The starting design is an 89-residue minibinder that lays its first two helices against a mostly helical face of the KhpB N-terminal domain-containing RNA-binding protein from Candidatus Cloacimonadota. All structures and outcomes here are computed predictions, with nothing measured at the bench.

Starting design: DYEVIAEALLFVALVGDDPEIEDDIDKALEAVVKYLDGEIDEEKALKILIKYVDVFIKKTKNPKKKAFLKKLKEILEEDLEKVKKKKKQ

Target: MSEEEYLIETGKSIEDAIQKAIKKLKCTQEEIEVEILEEKRKRNIFGLRSPTVTVKVTVKNELSKIKLIIENILSLMKIQGEVFQKKEGSANIITIYTAGYDGLLIGRGGKTLDALQYIVSKIARKSGINIPFYITVGNYKRPYNKSKNELQ

This is the structural model for those sequences.
């Protein structure tokens, strides 16, 4: 079952709501799809109507969808951080920089980061995302494991 | 949706540097995986996480870690009560 990653945003106009969503998603307008959910006009005390627009913004790009998953998890963990994506050759690398919580996300021997990688990979697969990706934190380098690199 | 996941990752982060508990970390992560696979519901996943958090509150001797684990337990219990109320509606 595929579930799309999205953000519900409100604003004074369609453009205002889109710009708010773009800032939160840290993406470009070309990377999103927008669906208008609601257009309301609220009356203020003086009888003037103030428009309120609600949009559903869906991320088109599979790597951007993974970035959104990670950002949602970090937000719920109360960890303020920035998530960057980079393609190096055929590798999709997602790097997290936090405000003082890099060590917490890495854990002893990278165990916490490995758990994050595994869980995010599982969520992505359930959402129909099958591209390979690698999550890291700051400049952390995972210990090399020769047994995992040998195809037998 | 992601609350159980975030809480489990916080738990792993808090206890993951203690060499005496690696097996129990794997068991806590297994509960999250089973939840994601639909084998258990959110209520059962939360109950399992609370069980392991309780174990580590008793085991840890670091007072800062213990205080944080107690706070995480409170959050898990609040989420469990929210999930129970939703089932009755």
């Amino acid at each position: 079952m595929s579930e799309e990653e999205y953000l519900i945003e409100t604003g004074k106009s369609i453009e205002d709501a889109i710009q708010k969503a773009i800032k939160k998603l840290k993406c470009t307008q070309e990377e999103i799809e927008v669906e208008i959910l609601e257009e309301k006009r609220k009356r203020n005390i003086f009888g003037l109507r103030s428009p309120t627009v609600t949009v559903k913004v869906t991320v088109k790009n599979e790597l951007s969808k993974i970035k959104l998953i990670i950002e949602n998890i970090l937000s719920l963990m109360k960890i303020q951080g920035e998530v960057f994506q980079k393609k190096e050759g055929s590798a999709n690398i997602i790097t997290i920089y936090t405000a003082g919580y890099d060590g917490l996300l890495i854990g002893r021997g990278g165990k916490t980061l490995d758990a994050l990688q595994y869980i995010v990979s599982k969520i992505a697969r359930k959402s129909g995302i099958n591209i390979p990706f690698y999550i890291t934190v700051g400049n952390y380098k995972r210990p090399y494991n020769k047994s995992k690199n040998e195809l037998q | 949706d992601y609350e159980v996941i975030a809480e489990a990752l916080l738990f792993v982060a808090l206890v993951g540097d203690d060499p005496e508990i690696e097996d129990d970390i794997d068991k806590a992560l297994e509960a999250v995986v089973k939840y994601l696979d639909g084998e258990i519901d959110e209520e059962k996943a939360l109950k399992i996480l609370i069980k392991y958090v309780d174990v580590f509150i008793k085991k840890t001797k670091n007072p800062k870690k213990k205080a944080f684990l107690k706070k995480l337990k409170e959050i898990l219990e609040e989420d469990l009560e929210k999930v129970k109320k939703k089932k009755k509606q």

The binder's N-terminus and helix 1 cover a hydrophobic patch that includes target I73, L76, M77, L104 and L116. Helix 2 runs along target A115, Y118, I119 and I123, and the target's basic R108, K111, K122 and K126 line the rim. Each round mutates the template, meaning the best binder so far.

Round 1 combines E3→D, L10→A and L36→K. E3 rests on target L76, L10 on target M77, and L36 on target I123, with a backbone hydrogen bond to target K126. The variant underperforms badly in silico and cannot be placed reliably on the target. Lost hydrophobic contact and a lysine beside the basic rim are both plausible causes.

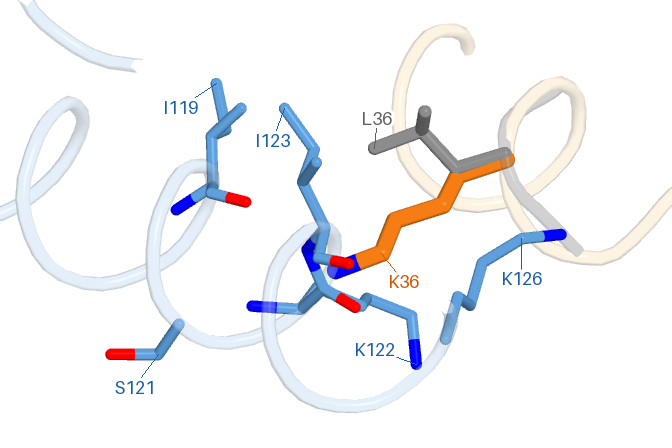
L36→K, overlaid on the earlier pose near target K122, I123 and K126, with the old side chain gray, the new one orange and target residues blue. The close-ups each come from a single predicted structure, whose polar contacts are dashed; the text follows the consensus of the predictions, so the two can differ.

Round 2 makes I25→E in helix 2, where the isoleucine has no lasting contact with the target. It performs about level with the template, which stays. The glutamate forms a salt bridge with target K111, but an exposed ion pair may barely repay the cost of displacing water.

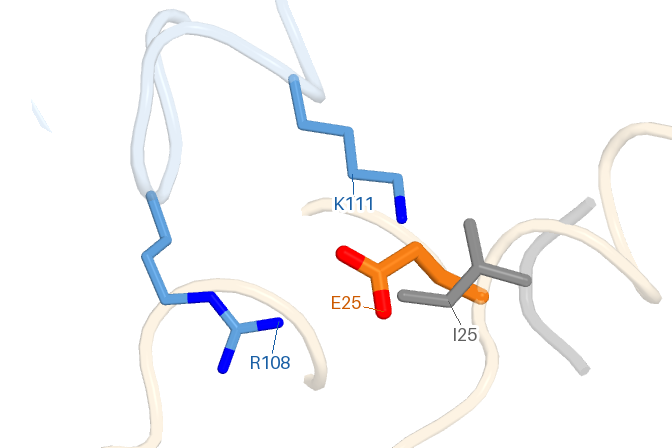
I25→E beside target R108 and K111.

Round 3 tries E3→R, reversing the charge of the residue on target L76. It outperforms the template by a wide margin in silico and replaces it. The arginine only grazes L76, so direct contacts do not explain the gain.

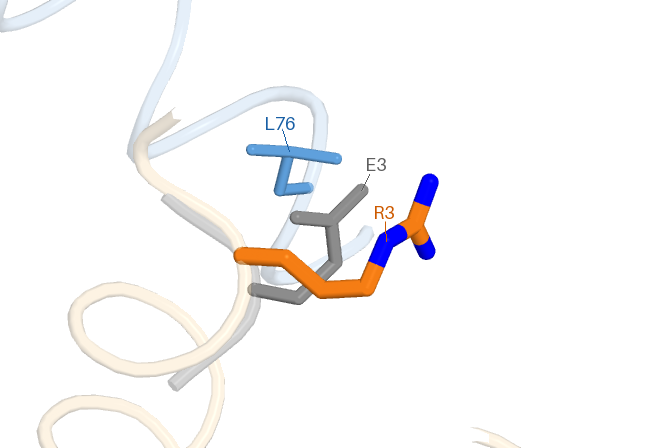
E3→R beside target L76.

Round 4 pairs R3→L with L9→K. R3 brushes target L76, while L9 sits among target M77, A115, L116 and I119. The pair strongly underperforms, and no dependable binding pose emerges. Burying a charge in the middle of the hydrophobic patch is the likeliest problem, though the lysine is not tested alone.

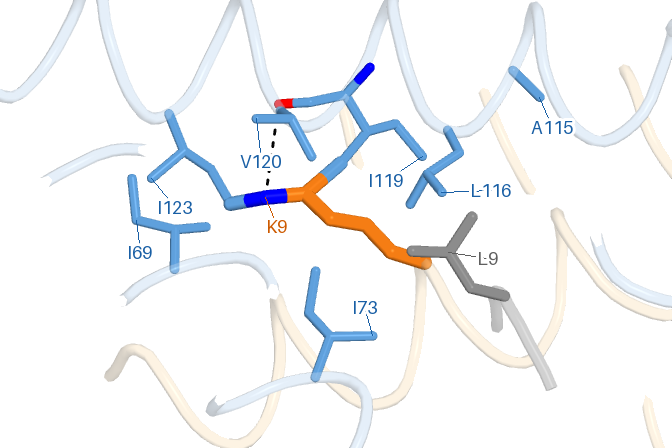
L9→K among target I73, A115, L116 and I119.

Round 5 changes two loop residues, Y2→E and D17→N. Y2 lies across target I69, N72, I73 and I123, and D17 just reaches target R108. This design also underperforms heavily, leaving its position on the target uncertain. Trading a broad aromatic ring for a carboxylate probably removes an anchor.

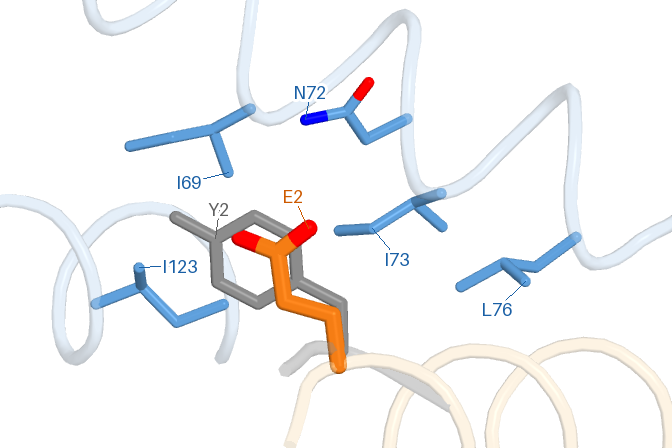
Y2→E near target I69, N72, I73 and I123.

Round 6 introduces L9→M and L36→I. L9 occupies the central patch, and L36 meets target I119, K122 and I123, with its backbone bond to K126. Together they outperform the template in silico, and both are carried forward. M9 keeps target M77, A115 and L116 but leaves I119, while I36 keeps the packing without the backbone bond. Elsewhere, binder Y2 gains a hydrogen bond to target E5, binder I5 meets target I73, and binder D17 gains a backbone hydrogen bond to target R108. Binder D37 loses its salt bridge to target K122. The reshaped side chains may let the helices settle more closely.

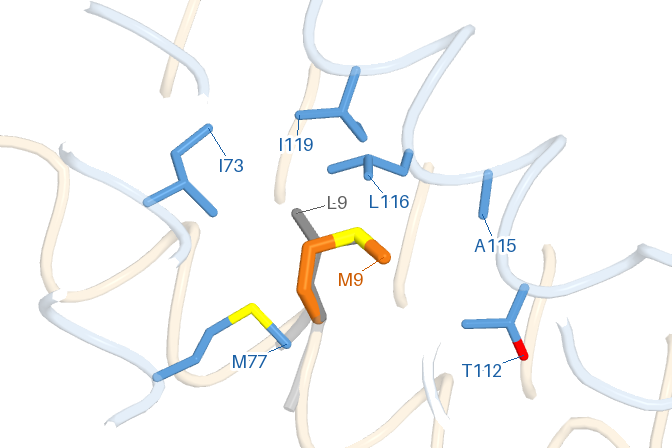
L9→M among target M77, A115, L116 and I119.

Round 7 tests R3→M, where the arginine still only skims target L76. The mutation underperforms. Methionine does pack against L76, but binder D17 loses its bond to target R108. More hydrophobic contact is apparently not what position 3 needs.

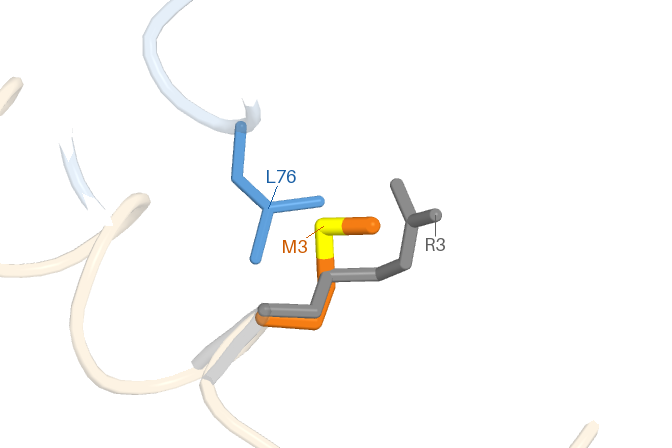
R3→M beside target L76.

Round 8 makes A13→I and I36→L. A13 touches target L104, and I36 touches target I119, K122 and I123. In silico, the result underperforms by a large margin. I13 still meets target L104, while L36 regains the backbone bond to target K126 but packs only against I123. Binder D17 and D37 lose their backbone bonds to target R108 and K126. Crowding at 13, a poorer fit at 36, or both could be responsible.

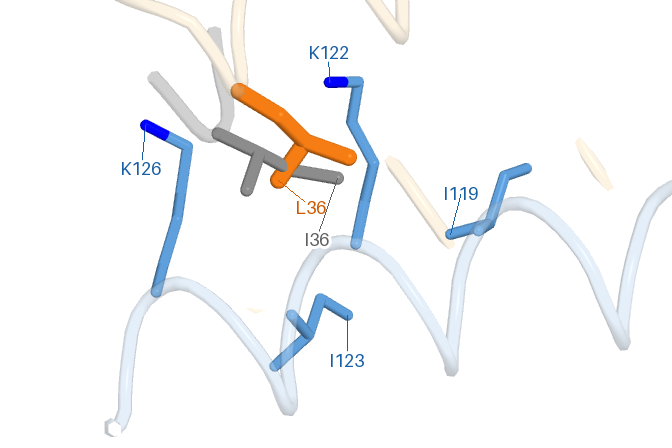
I36→L near target I119, K122, I123 and K126.

Round 9 alters the loops with Y2→G, G16→D and P19→R. Y2 covers the patch around target I69 and bonds to target E5, G16 lightly touches target R108, K111 and T112, and P19 leans on target R108. The trio underperforms severely. D16 adds hydrogen bonds to target T112 and the R108 backbone, but G2 merely grazes target L76, and R19 puts a positive charge beside target R108. The missing ring and the repulsion probably outweigh the new bonds.

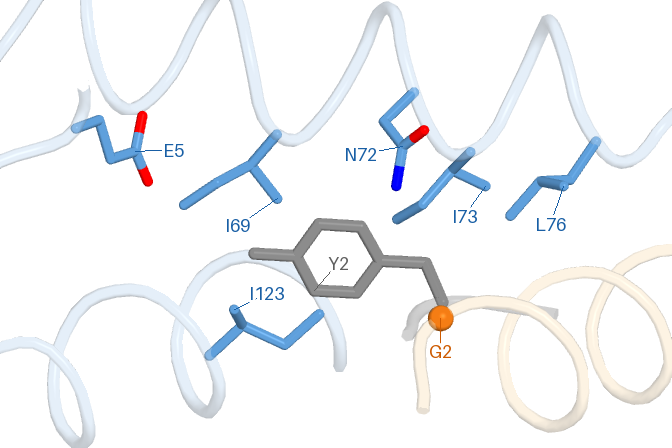
Y2→G near target E5, I69, N72, I73 and I123.

Round 10 combines M9→L with L29→E. M9 contacts target M77, A115 and L116, and L29 contacts target A115 and I119. The combination greatly underperforms the template. L9 reaches target I119 again, but binder I36 loses it, and E29 lies against target A115 and Y118. Since leucine at 9 is tolerated in earlier templates, suspicion falls mainly on the charge at a nonpolar surface.

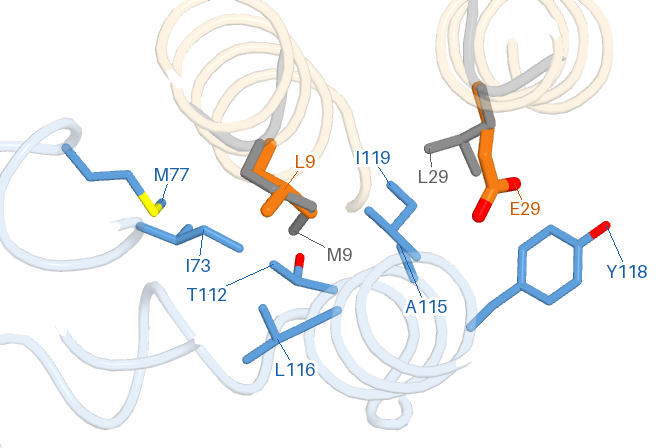
M9→L and L29→E near target M77, A115, Y118 and I119.

Round 11 brings together R3→L, at the light contact with target L76, and I36→L, at target I119, K122 and I123. It underperforms sharply in silico. L3 hardly reaches target L76, and both L36 and binder L29 lose target I119. Binder E22, D26 and D37 gain salt bridges to target R108, K111 and K122, respectively, while the backbone bonds of binder D17 and D37 disappear. Rim salt bridges seem unable to offset the losses.

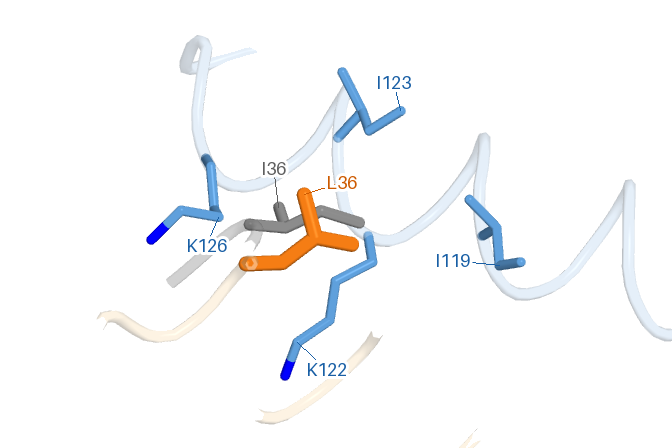
I36→L beside target I119, K122, I123 and K126.

Round 12 tries A13→L, facing target L104, and I36→M, facing target I119, K122 and I123. The template far outperforms this variant. L13 keeps target L104, but M36 exchanges target I119 for K126. Although binder D37 regains its salt bridge, binder Y2, I5 and V32 lose their contacts with target E5, I73 and I119. Such scattered losses suggest that the longer side chains shift the whole binder.

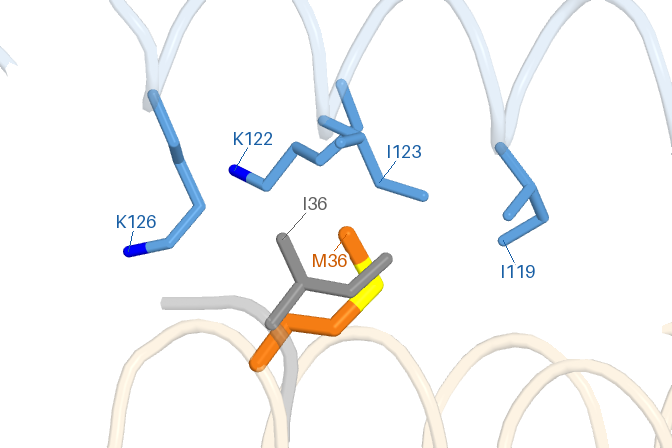
I36→M near target I119, K122, I123 and K126.

Round 13 makes Y2→F, removing the hydroxyl from the residue that bonds to target E5 and covers I69, N72, I73 and I123. Phenylalanine underperforms tyrosine in silico. It loses the hydrogen bond and the contact with target I73, so the hydroxyl may help position the ring.

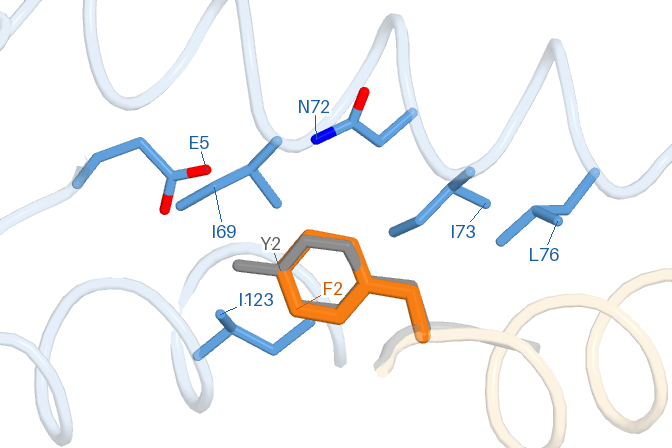
Y2→F near target E5, I69, N72, I73 and I123.

Round 14 changes helix 1 with R3→Y, V12→P and A13→G. The old residues brush target L76, rest on target T112 and meet target L104, respectively. The design underperforms drastically, with no trustworthy pose. Proline and glycine both tend to destabilize helices, so this end of helix 1 may unravel.

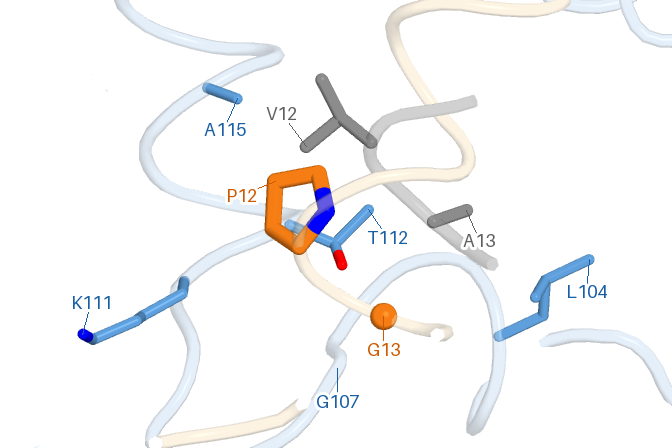
V12→P and A13→G near target L104, K111 and T112.

Round 15 tests L10→F, where the leucine lies against target M77. This mutation underperforms the template. The ring makes only glancing contact with target M77 and L104, suggesting that a flat, rigid side chain fits less well here.

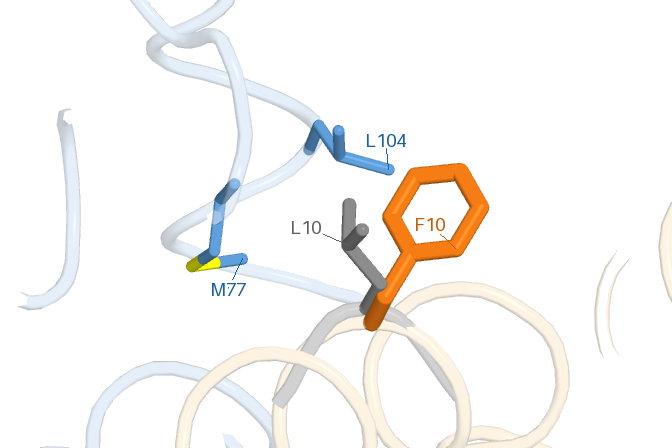
L10→F beside target M77 and L104.

Round 16 combines D37→E, V83→A and K84→I. D37 has a backbone hydrogen bond to target K126, while binder V83 and K84, in helix 4, make no persistent target contact. The variant outperforms the template in silico and takes its place. E37 keeps the bond, and A83 and I84 stay off the interface. The contacts offer no explanation, and no single mutation can take the credit.

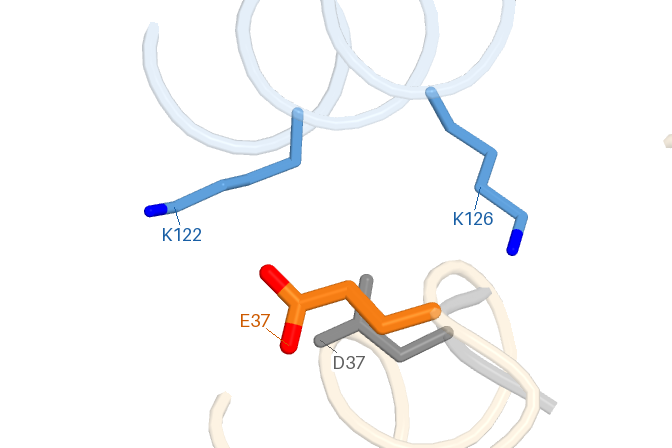
D37→E beside target K122 and K126.

The best design overall carries E3→R, L9→M, L36→I, D37→E, V83→A and K84→I, and it far outperforms the starting design in silico, with a confidently predicted interface.

Final design: DYRVIAEAMLFVALVGDDPEIEDDIDKALEAVVKYIEGEIDEEKALKILIKYVDVFIKKTKNPKKKAFLKKLKEILEEDLEKAIKKKKQ

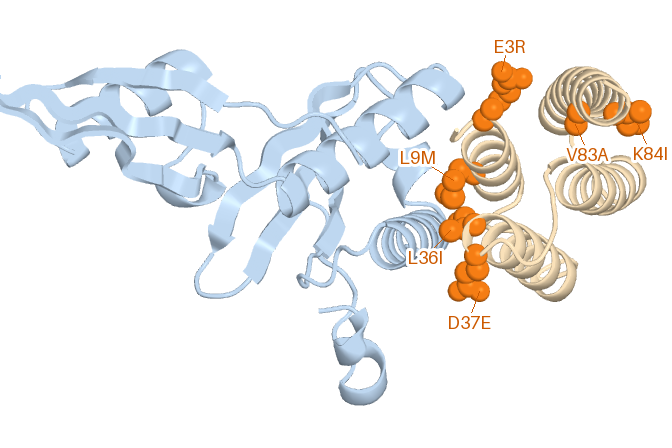
The final complex, with the target pale blue, the binder pale orange and the mutated side chains as orange spheres.

Against this target, the predictions favor a closely fitted hydrophobic face. On one side, binder Y2 covers target I69, I73 and I123, preferably as tyrosine. Binder I5, A6, M9, L10 and V12 continue the nonpolar strip, and a small alanine at 13 faces target L104. On the other side, binder L29, V32 and I36 surround target I119, with binder V33 on target Y118. Methionine at 9 and isoleucine at 36 are favored as a pair, and arginine is preferred at 3 despite its scant contact.

Acidic binder residues at 17, 22 and 37 suit the basic rim, though extra salt bridges bring no evident predicted benefit. The predictions disfavor phenylalanine at 2 or 10 and methionine at 3. On the less certain evidence of combined mutations, they also argue against charges at 2, 9, 29 or 36, losing the ring at 2, bulk at 13, and proline or glycine within helix 1.